Side-chain substitutions in a minibinder against a DUF3347 protein

The target was a DUF3347 domain-containing protein from Bacteroidota.

Target sequence: MKNCMKSIVVIFVFLVGLQHVNAQETVLKEVLLTTLNSVNELDLSNLKTEDLMEYNTGLTDRIYEILESDKVEKEKVEAMKILSNDTERDLTDLLGKKMHKKYVKLMEDQLKPLIKKDKTLKHLF

Starting binder sequence: MEEIIRELRRIADGIYRRILDLVEEAEETGDGEERERIMEAIRSLLAEHREVSARLRRARRAAQ

In silico complex, binder last:
């Protein structure tokens, strides 16, 4: 129900769907990083923005290590769930609980139209 | 200064939305040549977005 919609898991499962389009295209990796860094609507300080961008660079690398792995889809989803739990803790520490909630909401809003159109991903909302 | 920051944010957000539209188009196309053209357009927009975003960060630093 709603709990699946509140976590960064939604973003990570969307990334498995993007793998369908072009699993190893470096352009899509940069799109992911740009998405995670698209925080202009948040009122973050410049220092916090720089810290978030550095974190997201490493996060994007870890996500793509999973996507590019030889794991089957089920194992990739499980690895993404584990990464998502770690990421939620790290981002909460970095942003604080209130701002982290706003960040997740912003990411959901940005990706929601794409996810609704993709039959593979629409059941996650 | 505030006006410059607002305009750079608008430009960056517009480029980002265009990138997402192109990702959707690449997902929907079945033609490999058309997909490659779309990916190249995305690459170009990503370069523009990086440039505008760097300008935005510099402007915000100058304003603090």
């Amino acid at each position: 129900m709603k709990n699946c919609m509140k976590s960064i898991v939604v973003i990570f499962v969307f990334l498995v769907g993007l793998q369908h389009v072009n699993a190893q295209e470096t352009v899509l990796k940069e799109v992911l990083l740009t998405t995670l860094n698209s925080v202009n609507e948040l009122d973050l300080s410049n220092l916090k923005t720089e810290d978030l961008m550095e974190y997201n660079t490493g996060l994007t690398d870890r996500i793509y290590e999973i996507l590019e792995s030889d794991k089957v889809e089920k194992e990739k989803v499980e690895a993404m769930k584990i990464l998502s739990n770690d990421t939620e803790r790290d981002l909460t520490d970095l942003l604080g609980k209130k701002m982290h909630k706003k960040y997740v909401k912003l990411m959901e809003d940005q990706l929601k139209p794409l996810i609704k159109k993709d039959k593979t991903l629409k059941h996650l909302f | 200064m505030e006006e410059i920051i607002r305009e750079l944010r608008r430009i960056a957000d517009g480029i980002y939305r265009r990138i997402l539209d192109l990702v959707e188009e690449a997902e929907e196309t079945g033609d490999g040549e058309e997909r490659e053209r779309i990916m190249e357009a995305i690459r170009s927009l990503l370069a523009e977005h990086r440039e505008v975003s760097a300008r935005l960060r510099r402007a915000r630093r100058a304003a603090q």

All structures and effects on binding were predicted by computer rather than measured.

The first variant of the binder carried Asp13→Tyr + Glu27→Phe + Leu46→Trp. Asp13 had hydrogen-bonded to target Asn40, Glu27 had lain near the like-charged target Asp118, and Leu46 had rested against target Glu30 and Val31. The combination was predicted to diminish binding greatly and was discarded. No reliable complex emerged; tryptophan may have been too bulky for the leucine's place, although either accompanying substitution could have contributed.

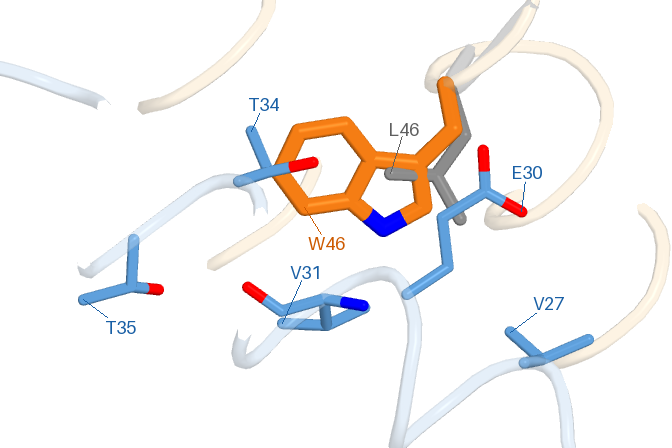
Leu46→Trp overlaid on the earlier design's pose near target Glu30 and Val31, with the old side chain gray, the new one orange and target residues blue. Here and below, any dashes link polar atoms that lie close in one sampled model; a bond that most other predictions lack is treated as absent in the text.

His49→Ser altered a residue on the binder's second helix that lay against target Thr34. This substitution alone was predicted to diminish binding, so histidine stayed. The variant could not be placed with confidence, but serine was probably too short to cover the threonine as the ring had.

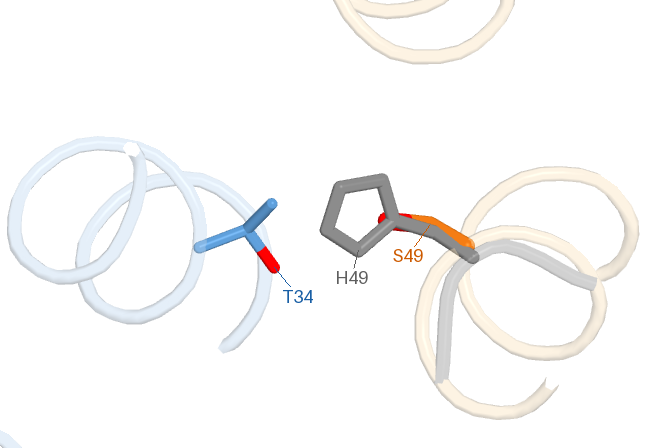
His49→Ser beside target Thr34.

In Glu24→Pro + Glu27→Lys + Arg60→Tyr, the original Glu24 had touched target Leu114 and formed a salt bridge with target Lys117. Glu27 had neighbored target Asp118, and Arg60 had grazed target Asn46. Predicted binding diminished. Lys27 reached target Leu18 and Tyr60 made a backbone hydrogen bond with target Asn46, but Pro24 kept only the leucine contact. The lost charge pair, or proline's tendency to disrupt helices, may have outweighed the gains.

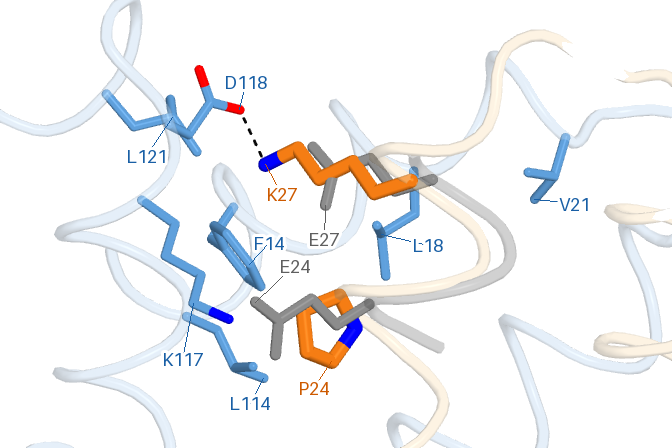
Glu24→Pro + Glu27→Lys near target Leu18, Leu114, Lys117 and Asp118.

Ile19→Leu + Arg43→Ile + Leu46→Tyr changed residues facing one stretch of target helix: Ile19 had met its Val31, Arg43 its Val27, and Leu46 its Glu30 and Val31. Binding was predicted to diminish sharply, and no dependable pose was found. As in the first variant, a large ring at binder position 46 was a plausible but unproven cause.

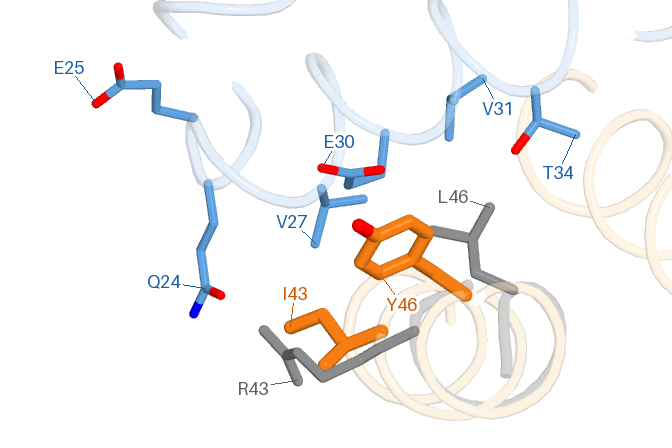
Arg43→Ile + Leu46→Tyr near target Val27, Glu30 and Val31.

Next came Asp13→Ile + Leu20→Gln + Arg61→Met. The old residues had supplied, respectively, a hydrogen bond to target Asn40, a nonpolar contact with target Leu114 and a salt bridge to target Glu50. The set was predicted to diminish binding. Ile13 lay against target Asn40 and Glu41, Gln20 hydrogen-bonded to the backbone of target Gln110, and Met61 only brushed target Asn46. These contacts apparently did not repay those surrendered.

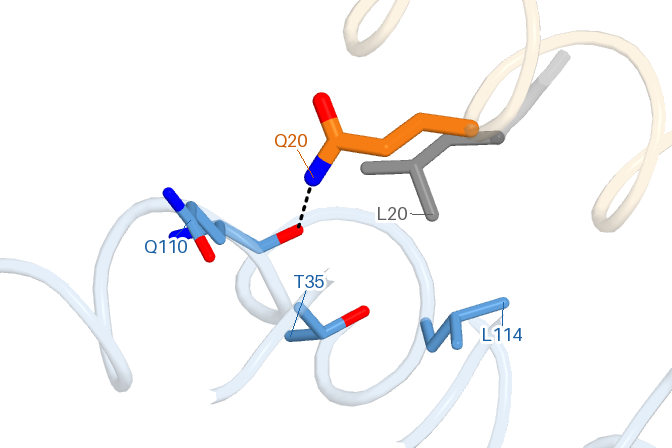
Leu20→Gln near target Thr35, Gln110 and Leu114.

Tyr16→Trp + Ala26→Ser + Arg50→Leu replaced a tyrosine that had spanned target Thr34, Thr35, Ser38 and Gln110. Ala26 had lacked a steady partner, while Arg50 had paired with target Glu30. Modelled binding diminished greatly, leaving the starting sequence as the working design. The complex was too uncertain to interpret, though crowding by tryptophan and loss of the salt bridge were both reasonable suspects.

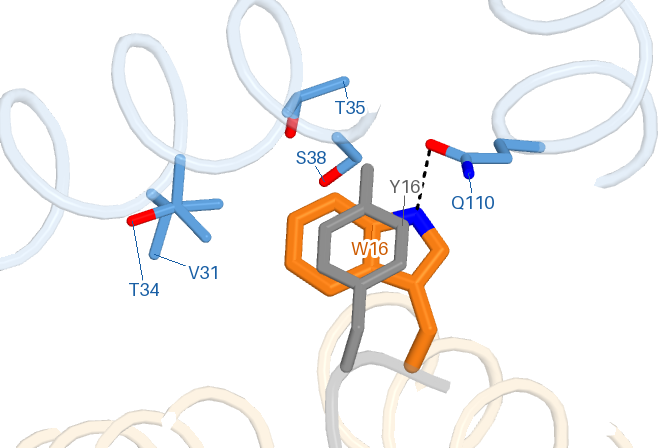
Tyr16→Trp near target Thr34, Thr35, Ser38 and Gln110.

In Arg9→Lys + Arg35→Glu + Met39→Tyr, Arg9 had touched target Asn40, Arg35 had skimmed target Val21, and Met39 had covered target Val27 and Leu28. Together these were predicted to boost binding greatly, and the variant became the working design. Lys9 kept the asparagine contact, Glu35 formed a salt bridge with target Lys117, and Tyr39 hydrogen-bonded to that lysine while extending the methionine's coverage to target Gln24. The binder also shifted, bringing its Val23 onto target Pro113 and its Glu24 to target Lys116. Better charge matching and broader packing probably helped, but their shares could not be separated.

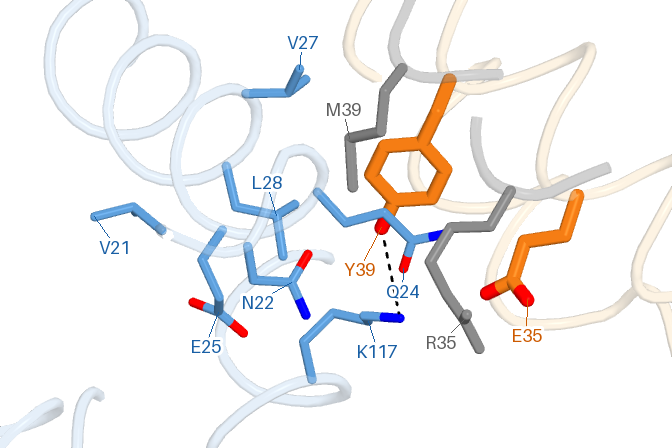
Arg35→Glu + Met39→Tyr near target Gln24, Val27, Leu28 and Lys117.

Ala12→Ser + Arg60→Gln + Gln64→Glu followed. Of the old residues, only Arg60 had a steady partner, by now hydrogen-bonding to target Asn46. The variant was predicted to boost binding, and all three substitutions were carried forward. Gln60 made a backbone hydrogen bond with target Asn46, the terminal Glu64 lay against and hydrogen-bonded to the same residue, and Ser12 scarcely reached target Asn40. A fuller polar attachment at the binder's end may explain the gain.

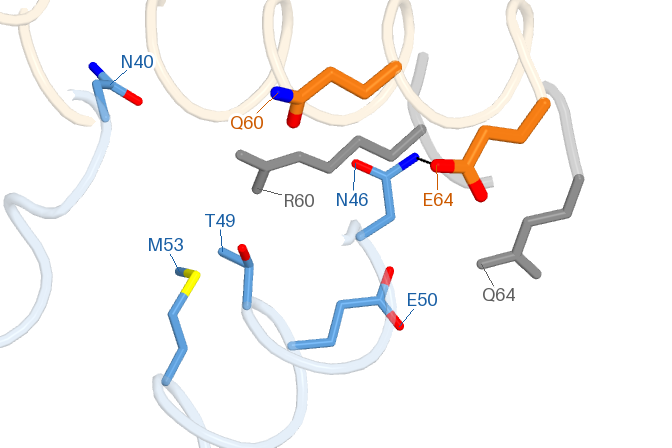
Arg60→Gln + Gln64→Glu around target Asn46 and Glu50.

Lys9→Gln + Leu20→Ile + Glu27→Trp altered the binder's first helix, where Lys9 had touched target Asn40, Leu20 had met target Pro113, and Glu27 now had a salt bridge to target Lys117. Predicted binding diminished. Gln9 retained its partner, Ile20 moved to target Leu114, and Trp27 spread over target Leu15, Gln19 and Leu114. Binder Glu36 and Arg43 lost packing contacts, suggesting that the new arrangement came at a cost elsewhere.

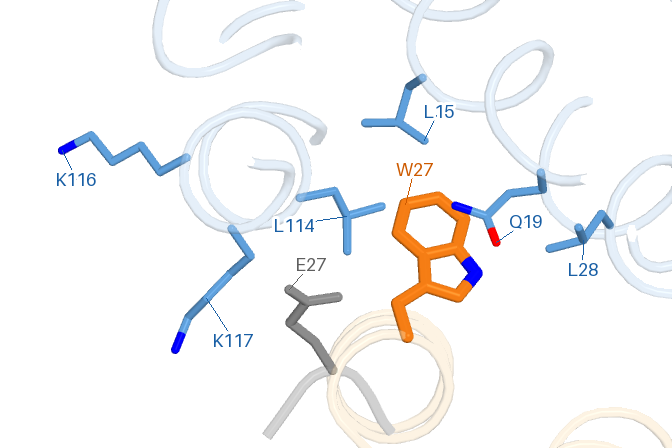
Glu27→Trp near target Leu15, Gln19, Leu114 and Lys117.

Tyr39→Glu + Arg61→Ala + Glu64→Ala involved the ring covering target Gln24, Val27 and Leu28, the salt bridge to target Glu50, and a hydrogen bond to target Asn46. These substitutions were predicted to diminish binding. Glu39 reached only target Gln24, and neither alanine made a substantial contact. Reduced nonpolar coverage and the missing polar links could each have mattered.

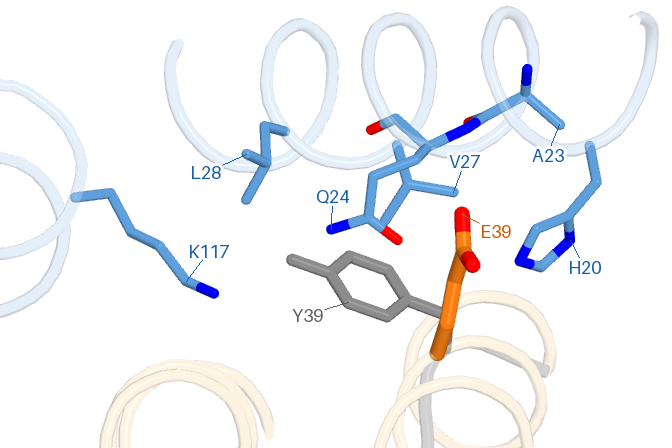
Tyr39→Glu facing target Gln24, Val27 and Leu28.

Tyr39→Arg + Arg50→Phe + Glu64→Arg changed the same ring and terminal glutamate, along with the arginine paired with target Glu30. Here computed binding diminished steeply. Arg39 and Arg64 hardly reached the target, Phe50 found no lasting partner, and binder Glu27 lost its bridge to target Lys117. A charged residue at position 39 again seemed a poor match for the target's valine and leucine, though it was never tested alone.

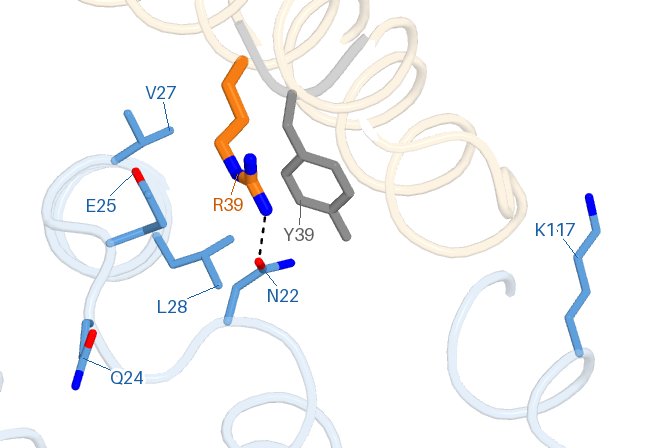
Tyr39→Arg near target Val27, Leu28 and Lys117.

Along the binder's second helix, Ile42→Trp + Leu46→Tyr + Arg61→Asn replaced the isoleucine on target Val27, the leucine on target Glu30 and Val31, and the arginine paired with target Glu50. Binding was predicted to diminish greatly. No trustworthy pose resulted, but two large rings a helical turn apart might have held the binder away from the target helix.

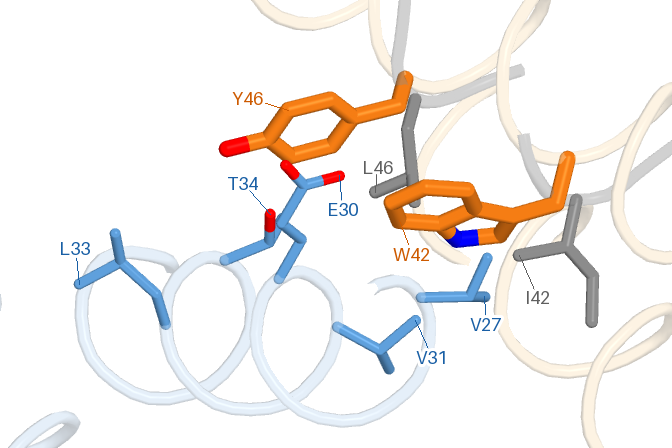
Ile42→Trp + Leu46→Tyr facing target Val27, Glu30 and Val31.

Glu27→His changed only the glutamate that lay against target Lys117 and paired with its charge. Predicted binding was essentially unchanged, and the working design kept glutamate. His27 preserved the packing without the salt bridge, which suggested that a negative charge was dispensable here.

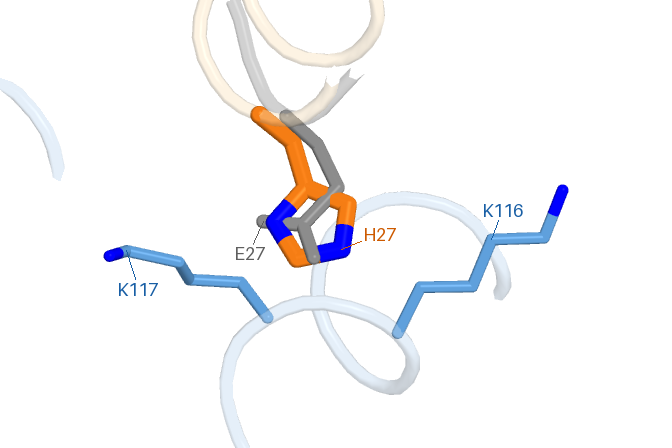
Glu27→His beside target Lys116 and Lys117.

Glu64→Gln neutralized the terminal side chain that had leaned on and hydrogen-bonded to target Asn46. It made little difference to predicted binding and was not adopted. Gln64 kept the hydrogen bond, although binder Tyr16 lost one to target Thr35. Hydrogen bonding probably counted for more than charge opposite the neutral asparagine.

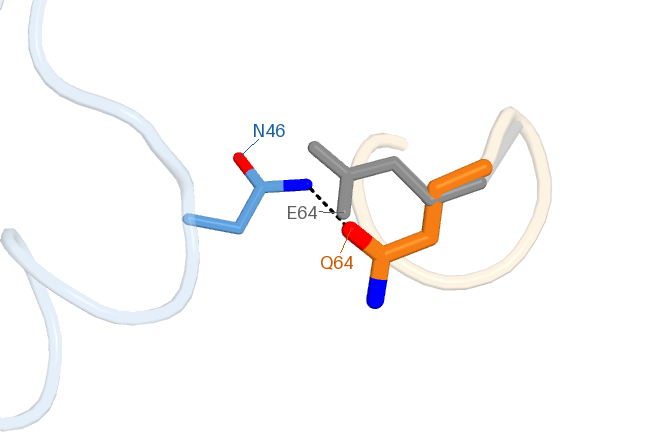
Glu64→Gln beside target Asn46.

In Ala26→Tyr + Leu46→Lys + Arg57→Lys, Ala26 had no regular partner, Leu46 had covered target Glu30 and Val31, and Arg57 had touched target Met53 and paired with target Glu50. The variant was predicted to diminish binding severely, and its placement was uncertain. Lysine might seem suited to the nearby target Glu30, but burying a charge against valine could have been costly. The other substitutions remained possible contributors.

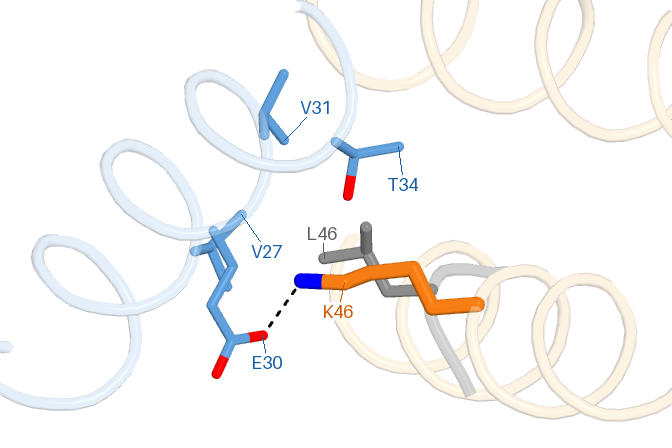
Leu46→Lys near target Val27, Glu30, Val31 and Thr34.

Lys9→Arg + Asp13→Glu + Glu64→Trp concerned two target asparagines: Lys9 had touched Asn40, Asp13 had hydrogen-bonded to it, and Glu64 had bonded to Asn46. Modelled binding diminished. All three replacements made only glancing contact, and binder Gln60 lost its backbone hydrogen bond. Even where charge was conserved, larger side chains apparently fitted these polar sites less well.

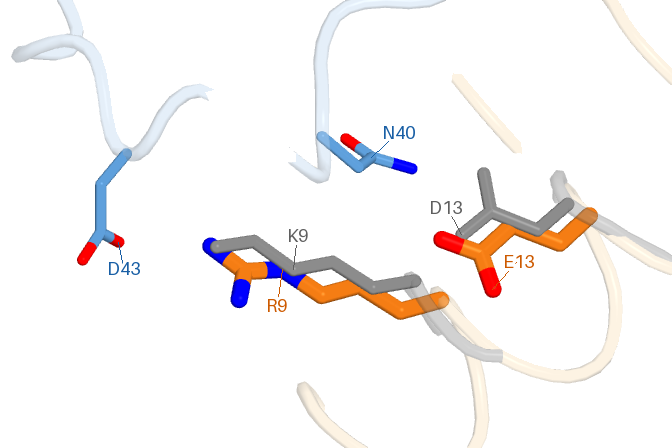
Lys9→Arg + Asp13→Glu near target Asn40 and Asp43.

Leu20→Ile + Glu24→Asp + Ala26→Glu changed two residues resting on target Pro113 and an alanine with no steady contact. Predicted binding stayed about level, so the working design stood. Both proline contacts survived, while Asp24 and Glu26 formed salt bridges with target Lys116 and Lys117, respectively. Exposed charge pairs often add little, and any gain may have been offset by contacts lost at binder Tyr16 and Glu27.

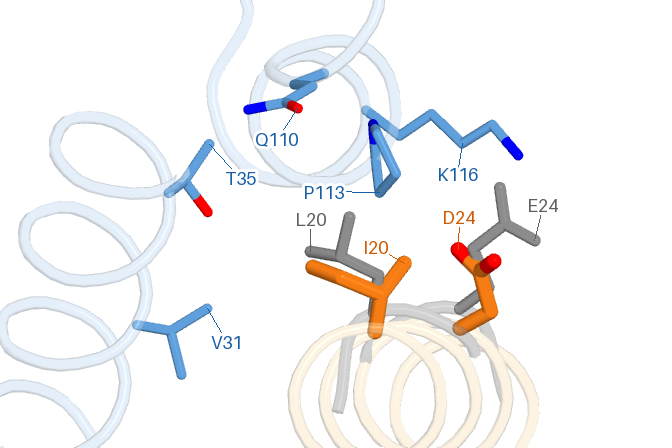
Leu20→Ile + Glu24→Asp near target Gln110, Pro113 and Lys116.

Tyr16→Val replaced the ring that lay across target Thr34, Thr35, Ser38 and Gln110 and hydrogen-bonded to Thr35 and Gln110. The substitution was predicted to boost binding and entered the working design. Val16 touched only target Ser38, but binder Leu20 gained contact with target Gln110, and binder Val23 with target Leu28. The smaller side chain probably let the first helix settle more snugly, showing how a residue with many contacts can still hinder its neighbors.

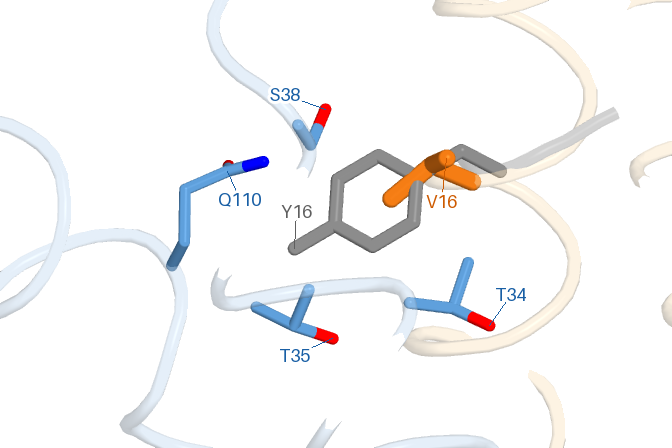
Tyr16→Val near target Thr34, Thr35, Ser38 and Gln110.

In Tyr39→Trp + Arg43→Lys + Leu46→Phe, Tyr39 had covered target Gln24, Val27 and Leu28, Arg43 had grazed target Ala23 and Val27, and Leu46 had met target Glu30 and Val31. Binding was predicted to diminish greatly. Trp39 added target Lys117, Lys43 settled on target Val27, and Phe46 added target Val27 and Thr34. However, binder Val23 and Ile42 lost packing contacts and Arg61 lost its salt bridge, so the larger rings may have displaced useful interactions.

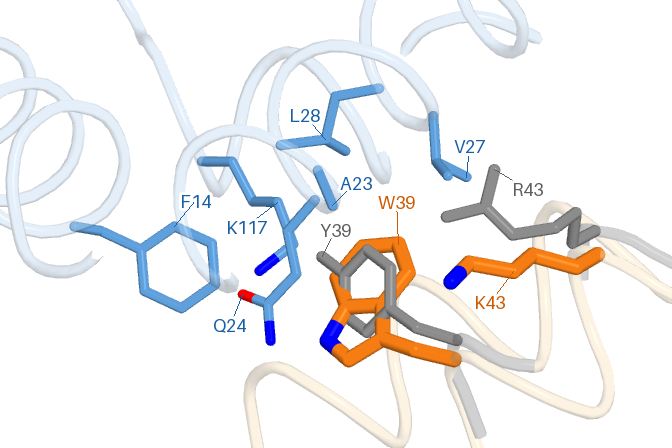
Tyr39→Trp + Arg43→Lys near target Gln24, Val27, Leu28 and Lys117.

The best design overall carried Arg9→Lys + Ala12→Ser + Tyr16→Val + Arg35→Glu + Met39→Tyr + Arg60→Gln + Gln64→Glu. Its interface was modelled with confidence, and it was predicted to bind far better than the starting binder.

Final binder sequence: MEEIIRELKRISDGIVRRILDLVEEAEETGDGEEEERIYEAIRSLLAEHREVSARLRRAQRAAE

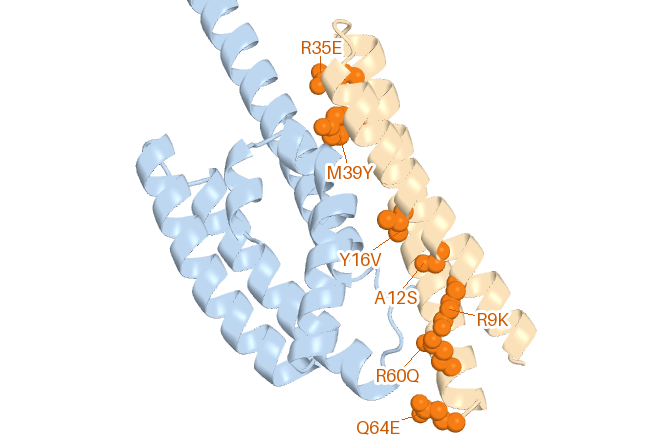
The final complex, with the target pale blue, the binder pale orange and side chains that differ from the start as orange spheres.

The predictions favored a closely fitted nonpolar core over target Val27, Leu28 and Val31, built from binder Ile19, Val23, Tyr39, Ile42 and Leu46. Every variant with a ring or lysine at position 46 fared much worse, and those with a charge or tryptophan at 39 also lost ground, although all carried other substitutions. Single substitutions gave the clearest preferences: compact valine over tyrosine at 16, and histidine over serine at 49, against target Thr34.

Around that core, the favored designs placed Lys9 and Asp13 at target Asn40, hydrogen-bonding residues 60 and 64 at target Asn46, and Arg50 and Arg61 opposite target Glu30 and Glu50. Acidic side chains faced target Lys116 and Lys117, though the charge at binder position 27 was dispensable and extra salt bridges brought no clear gain. The predictions argued against proline within the first helix, against trading polar links for nonpolar side chains, and above all against adding bulk where the helices already met.